# Side-chain swaps in a minibinder against an Alicyclobacillus homing endonuclease domain

The starting design was a 78-residue minibinder that laid two helices and a short strand against its target, a LAGLIDADG homing endonuclease domain-containing protein from Alicyclobacillus. Nothing was measured; all structures and outcomes here were computed.

Target sequence: MNPDEPVFEILALVWEAKRRLPKVSDYRRIARKRQTESPDHVIQRYGTWSRVLEDFFQAYFTLHGYPTIPDYLFGALFSRAKVVRDKRGRWYLRFVSDDTTQIEILRSFMRRSAATLVNRGKPSLYLRCYDVDLICAYEHACKTEPVFRPTVDFVRGYIDTHSHFRKDPSGRDRLTLTGPLVPECHDFLVALGARNTRVSRVKDSYRMNVHAGSLRRIREALYPPGCVCNPEIRARIFTV

Starting design: SQLERYERQIEAYIAYLEDLQRALAAGELILEVLGEDGDDIIDDPEAFRKAKRQWEEYFAKKIAELEELLAKFRRKMQ

The two are predicted to dock like this:
């Protein structure tokens, strides 16, 4: 929050040259040449290198404009991704899913990512994204989008990561959507032509069901030719 | 057609899962086992064997589900 901080001028040079999180060694090299504040003294003032970087990128992107996050990716990650920062200045956006295809779709938006097979009582994939610009764009969008009218790309992304198929008592497929933005997604889907659907509150969240007839009405608008999507979810919708 | 494109995408997903199955069986995948608290890596051979078996079951189940979906697509296109 100190855009005139001399430390930030050096960090901006590193970021613009390398497009990755500046390391302490990057800063030290330039600070020595310029005979300015040592990295140890900087870390003492801010507490951790990660805190220095947080304040730097907030100042930098406030001045230069925040990068944007694609609507599909934002919808897919919303409320299910977590930004992790350690003391040493390693940052990543974490998303957890057992859906390997969804993980690869999300990775297609990312320059630097890794997916790890993990068991925490059950199989899961831990996706870690290291793209600083995406991390900052995601956090900024989460803070500045309190009420909005979602786009079709956002709703498709949200559906691809917040839904599952179930059989109703007659044996027909239906899509169940859950999460904090179900009311907004419901209004969007009704506007597309969904019928006979309601939002239910379930503890701290929401749920809705979209029956086969409504899926047939809305699927071409949700999943136009050439869109980025989860191919399994789309395939199930197009076979109802 | 669009349905043929969707069919090929499901086929590619099945092939990807089959590659993961082979890599897991060959010991070529990194697999981490975490405690219930989520932060501690469990370094126990029995826990690792159980985790590997759960992933093998997951891949087998998922491949079967996708093969059923693929069959439904193929019938719909005929």
């Amino acid at each position: 929050m100190n855009p005139d901080e001399p430390v930030f001028e050096i960090l901006a040079l590193v970021w613009e040259a390398k497009r990755r999180l500046p390391k302490v060694s990057d800063y030290r090299r330039i600070a020595r040449k310029r005979q300015t504040e040592s990295p140890d003294h900087v870390i003492q003032r801010y507490g951790t290198w990660s805190r220095v970087l947080e304040d730097f990128f907030q100042a930098y992107f406030t001045l230069h404009g925040y990068p944007t996050i694609p609507d599909y990716l934002f919808g897919a990650l919303f409320s299910r991704a977590k930004v992790v920062r350690d003391k040493r200045g390693r940052w990543y956006l974490r998303f957890v899913s057992d859906d390997t295809t969804q993980i690869e779709i999300l990775r297609s938006f990312m320059r630097r990512s890794a997916a790890t097979l993990v068991n925490r009582g059950k199989p899961s994939l831990y996706l870690r994204c290291y793209d600083v610009d995406l991390i900052c764009a995601y956090e900024h969008a989460c803070k500045t989008e309190p009420v909005f009218r979602p786009t079709v790309d956002f709703v498709r992304g949200y559906i691809d990561t917040h839904s599952h198929f179930r059989k109703d008592p007659s044996g027909r497929d239906r899509l169940t959507l859950t999460g904090p933005l179900v009311p907004e997604c419901h209004d969007f889907l009704v506007a597309l032509g969904a019928r006979n659907t309601r939002v239910s509150r379930v503890k701290d969240s929401y749920r809705m069901n979209v029956h086969a007839g409504s899926l047939r009405r809305i699927r071409e608008a949700l999943y136009p030719p050439g869109c980025v999507c989860n191919p399994e979810i789309r395939a199930r919708i197009f076979t109802v | 057609s669009q349905l043929e494109r969707y069919e090929r995408q499901i086929e590619a997903y099945i092939a990807y899962l089959e590659d993961l199955q082979r890599a897991l069986a060959a010991g070529e995948l990194i697999l981490e086992v975490l405690g219930e608290d989520g932060d501690d890596i469990i370094d126990d051979p029995e826990a690792f064997r159980k985790a590997k078996r759960q992933w093998e079951e997951y891949f087998a189940k998922k491949i079967a589900e996708l093969e059923e979906l693929l069959a439904k697509f193929r019938r719909k296109m005929q």

Both binder helices spanned from the target's helical patch at P231–T239 to its D98–E104 region. The binder strand paired with the backbone of target L117 and N119, beside binder W55.

## The first helix and the strand region

The first mutant combined Y to I at position 6, in the first helix, with D to E at position 39, in a loop. It was predicted to outperform the start and became the current lead. Binder I6 kept tyrosine's contacts with target R234 and F238 and added A235, perhaps because a compact hydrophobic group fitted closer. Position 39 made no lasting contact either way, but neither swap was tested alone.

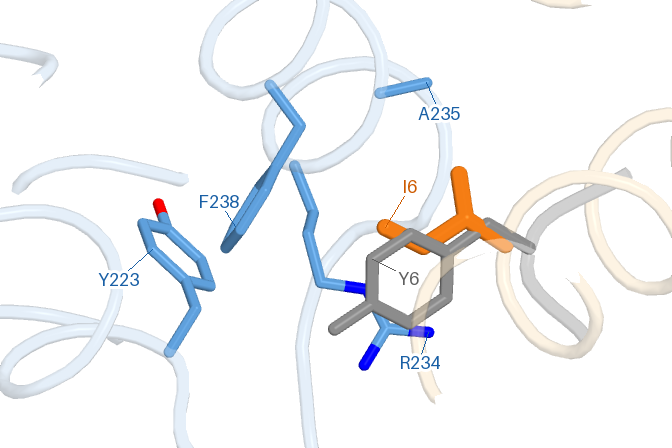
Y to I at position 6 near target R234, A235 and F238, with the old side chain gray, the new one orange and target residues blue. Each close-up shows one of several predicted models, with close polar atoms joined by dashes; a bond that most other predictions lack is treated as absent in the text.

With R to E at position 5 and L to I at position 34, binding was expected to increase, and this mutant became the current lead. Binder R5 had only grazed target G226; E5 hydrogen-bonded to that backbone, rested against P225 and formed a salt bridge with R234. On the strand, I34 kept target V118 and N119 but lost Y126. Charge pairing may have helped, though the two contributions were not separated.

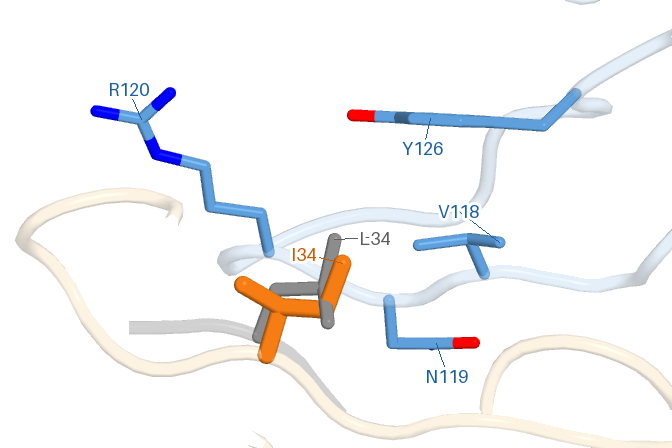
L to I at position 34, with target V118, N119, R120 and Y126.

Predicted affinity following Q to M at position 2 was essentially unchanged, so glutamine stayed. Methionine gave up hydrogen bonds to target E220 and R234, kept P225 and F238, and added P224, possibly an even trade of polar for nonpolar contact.

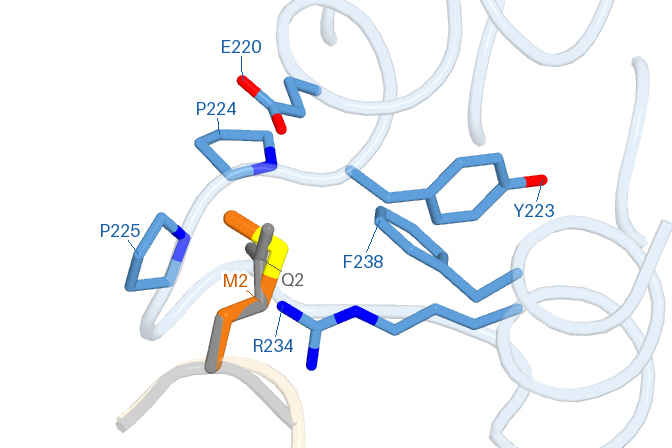
Q to M at position 2, with target E220, P224, P225, R234 and F238.

The mutant carrying Q to V at position 9 and E to T at position 32 was predicted to underperform the current lead by a wide margin. Valine still touched target P231 but could not hydrogen-bond to R234. Threonine kept the backbone pairing with target L117 and N119 but lost T116, and nearby binder I34 lost its bond to N119. Either site could have been responsible.

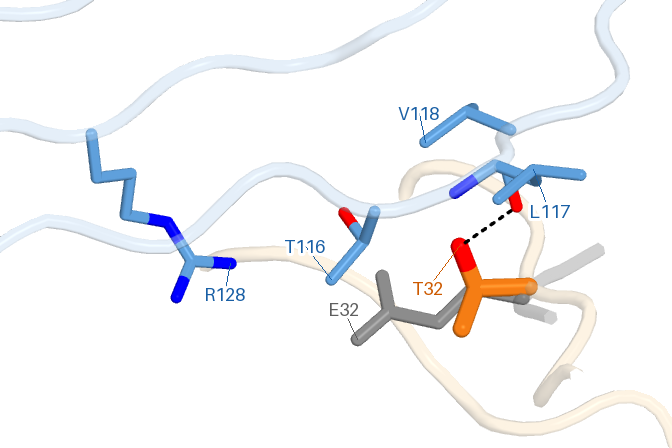
E to T at position 32, with target T116, L117, V118 and R128.

After G to K at position 35, in the loop beyond the strand, binding was expected to stay level. Glycine had brushed target R120; lysine hydrogen-bonded to it through the backbone, leaving the new charge without a partner.

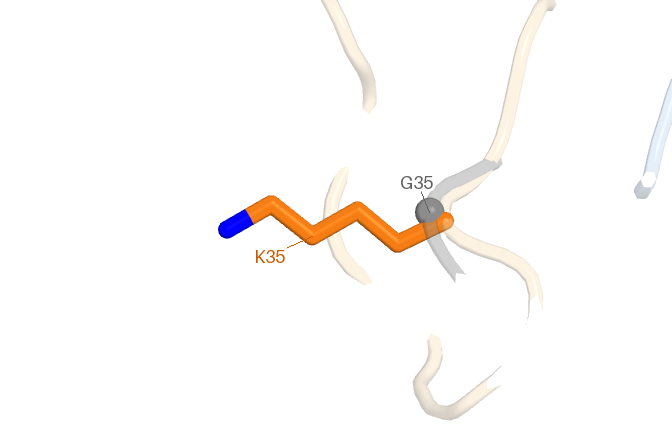
G to K at position 35, with no target residue near enough to draw.

Computed affinity following V to S at position 33 came out about the same. Valine skimmed target N119 and serine skimmed V118 and N119, suggesting that this strand side chain contributed little.

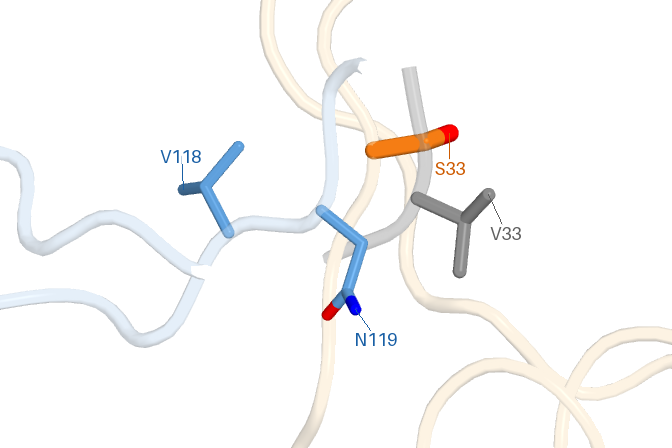
V to S at position 33, with target V118 and N119.

## Both helices and the target's strands

A mutant pairing I to E at position 6 with Y to R at position 58, in the second helix, fell far below the current lead in the predictions. Binder E6 gained a salt bridge to target R234 but lost A235 and F238, while R58 lacked tyrosine's hydrogen bond to the target D98 backbone. Charges may have suited these sites poorly, though neither was tried separately.

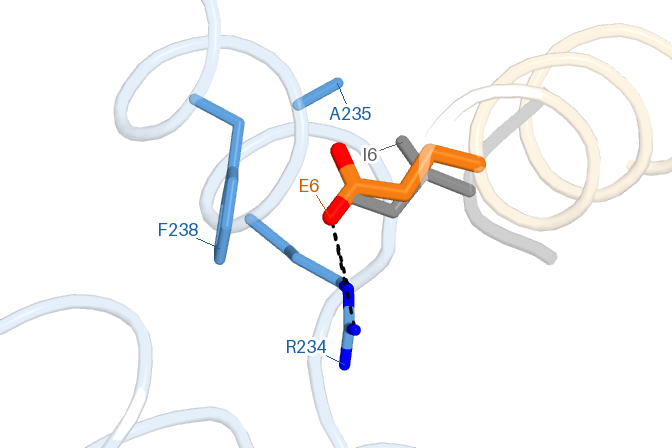
I to E at position 6, with target R234, A235 and F238.

With K to Q at position 62, expected binding matched the current lead. The second helix's salt bridge to target E232 faded to a glancing contact. It appeared dispensable, as salt bridges competing with water often are.

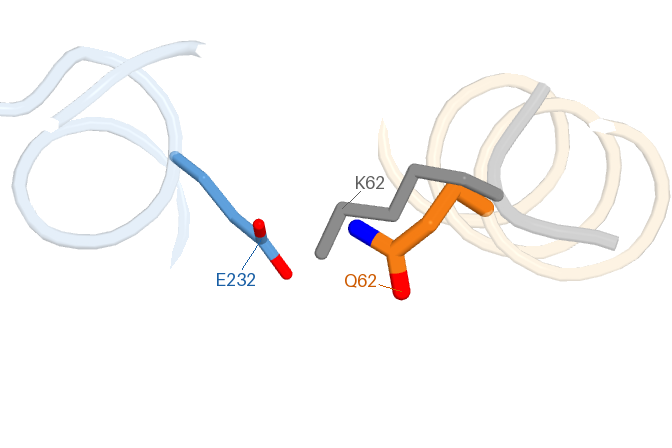
K to Q at position 62, with target E232.

Modelled affinity following I to T at position 34 and Y to F at position 58 was effectively unchanged. Threonine lost packing against target V118 but kept the backbone bond to N119. Phenylalanine, lacking a hydroxyl, replaced the hydrogen bond to target D98 with packing against D98 and P123, so the ring may have sufficed.

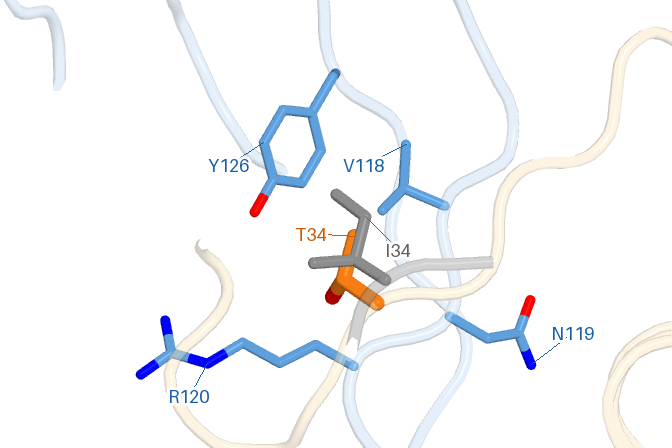
I to T at position 34, with target V118, N119, R120 and Y126.

The mutant with I to V at position 10 and W to F at position 55 was predicted to perform like the current lead. The shorter valine drew back from target P231 and A235. Phenylalanine lost target L125 and the hydrogen bond to N119, but kept L117, P123 and S124 and added V118, apparently covering enough of that surface.

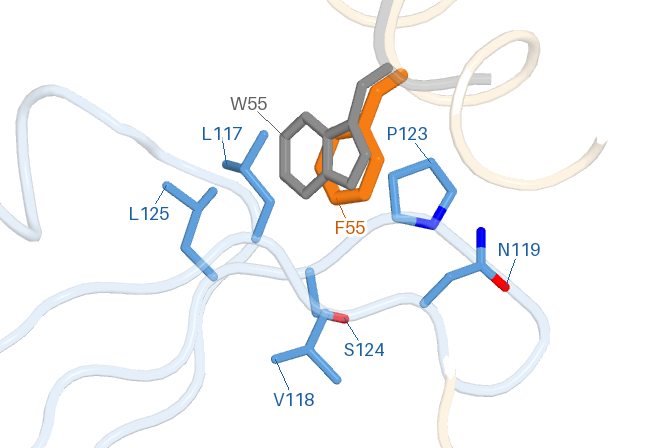
W to F at position 55, with target L117, V118, N119 and P123–L125.

Once L to V at position 17 and L to P at position 20 were introduced, binding was expected to decrease sharply. Binder L17 had leaned on target T100, which valine scarcely reached, and position 20 lost its faint contact there. These small losses hardly explained the drop. Proline lacks a backbone NH and valine favors helices less than leucine does, so the first helix may have been destabilized.

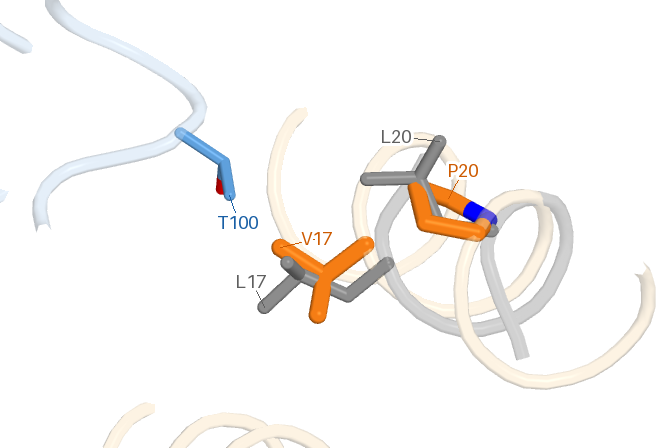
L to V at position 17 and L to P at position 20, with target T100.

Predicted affinity following Q to M at position 54 held steady. Methionine lost hydrogen bonds to target N119 and the G121 backbone but still lay against P123, suggesting that those bonds were not essential.

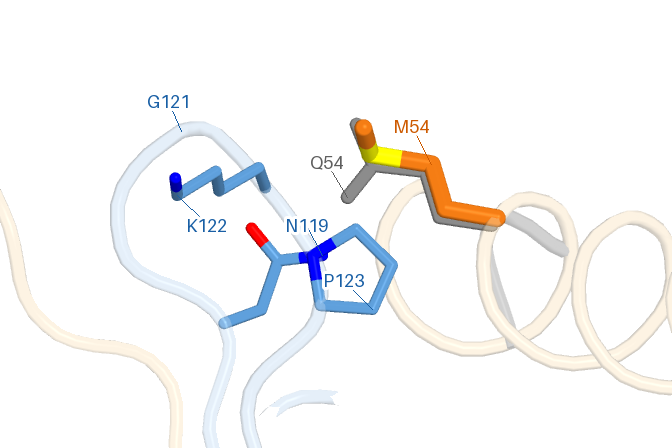
Q to M at position 54, with target N119, G121 and P123.

Assessed together, I to L at position 34 and W to H at position 55 performed like the current lead in the predictions. Leucine added target R120 and Y126. The smaller histidine ring kept target L117 and P123, lost S124 and L125, and hydrogen-bonded to the V118 backbone instead of N119. Gains and losses may have cancelled.

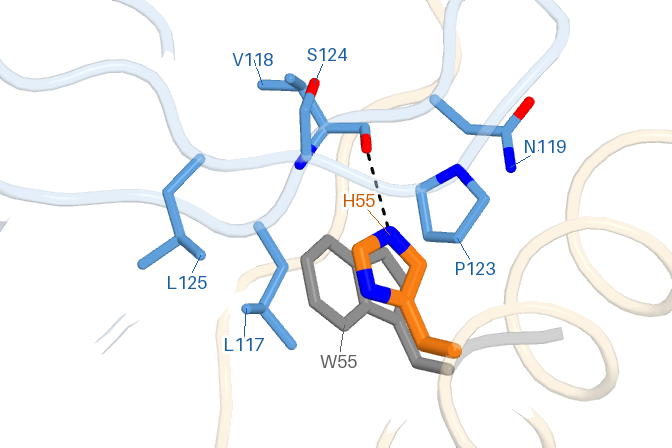
W to H at position 55, with target L117, V118, N119 and P123–L125.

## The patch around target A235

With F to I at position 73, late in the second helix, binding was expected to increase, and this mutant became the current lead. Phenylalanine had only skirted target A235, F238 and T239, and isoleucine was similarly distant from A235 and T239. Elsewhere, the strand gained packing against target V118 and R120, while binder K72 lost its salt bridge to target D173. The local contacts did not explain the gain.

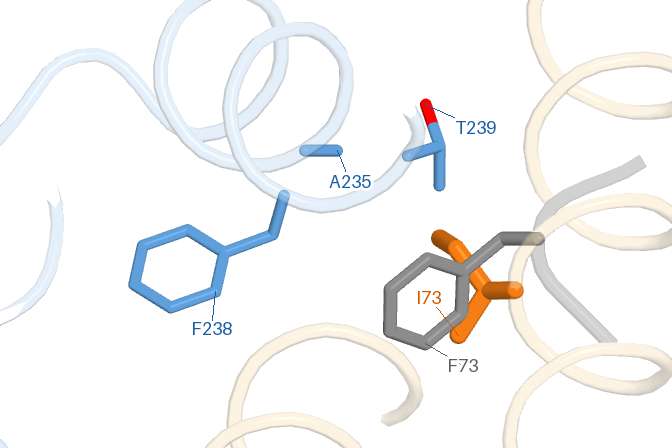
F to I at position 73, with target A235, F238 and T239.

Computed affinity following I to Y at position 6 and L to Q at position 69 turned out far lower. Tyrosine kept target R234 and F238, and glutamine kept R236, but both lost A235, as did binder I10. Binder E5 also lost its salt bridge. Uncovering the small nonpolar alanine plausibly mattered, though the cost could not be assigned to either swap.

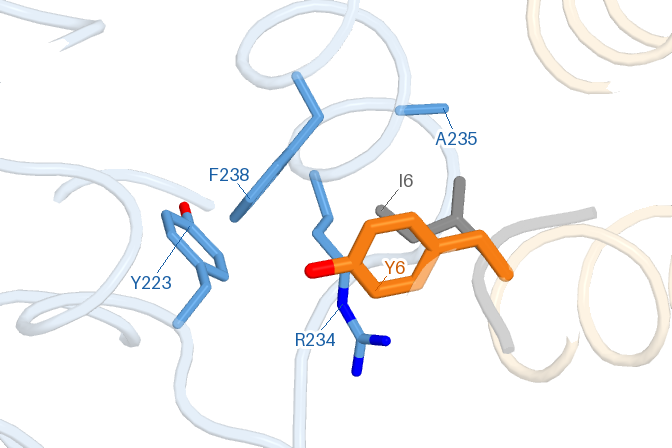
I to Y at position 6, with target Y223, R234, A235 and F238.

## The whole interface

The best design carried E5, I6, I34, E39 and I73 in place of the starting residues. It ranked far above the start, with a confidently predicted interface.

Final design: SQLEEIERQIEAYIAYLEDLQRALAAGELILEVIGEDGEDIIDDPEAFRKAKRQWEEYFAKKIAELEELLAKIRRKMQ

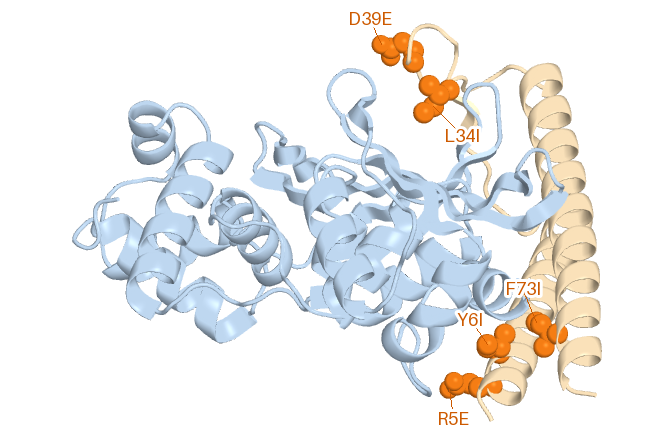
The final complex, with the target pale blue, the binder pale orange and side chains differing from the start as orange spheres.

The predictions favored aliphatic side chains around target A235, notably binder I6 and L69, with acidic or polar partners for target R234 at binder positions 5 and 9. That evidence came from paired swaps; only isoleucine at 73 improved the ranking alone. They also favored keeping backbone pairing through binder positions 32 and 34, where 34 accepted leucine, isoleucine or threonine, and rings at 55 and 58, where smaller aromatics were tolerated. Binder positions 2, 33, 35, 54 and 62 each accepted the swap tried.

The swaps to avoid, each seen only within a pair predicted to bind far worse, were glutamate or tyrosine at binder position 6, arginine at 58, glutamine at 69, valine at 9 with threonine at 32, and valine at 17 with a helix-breaking proline at 20.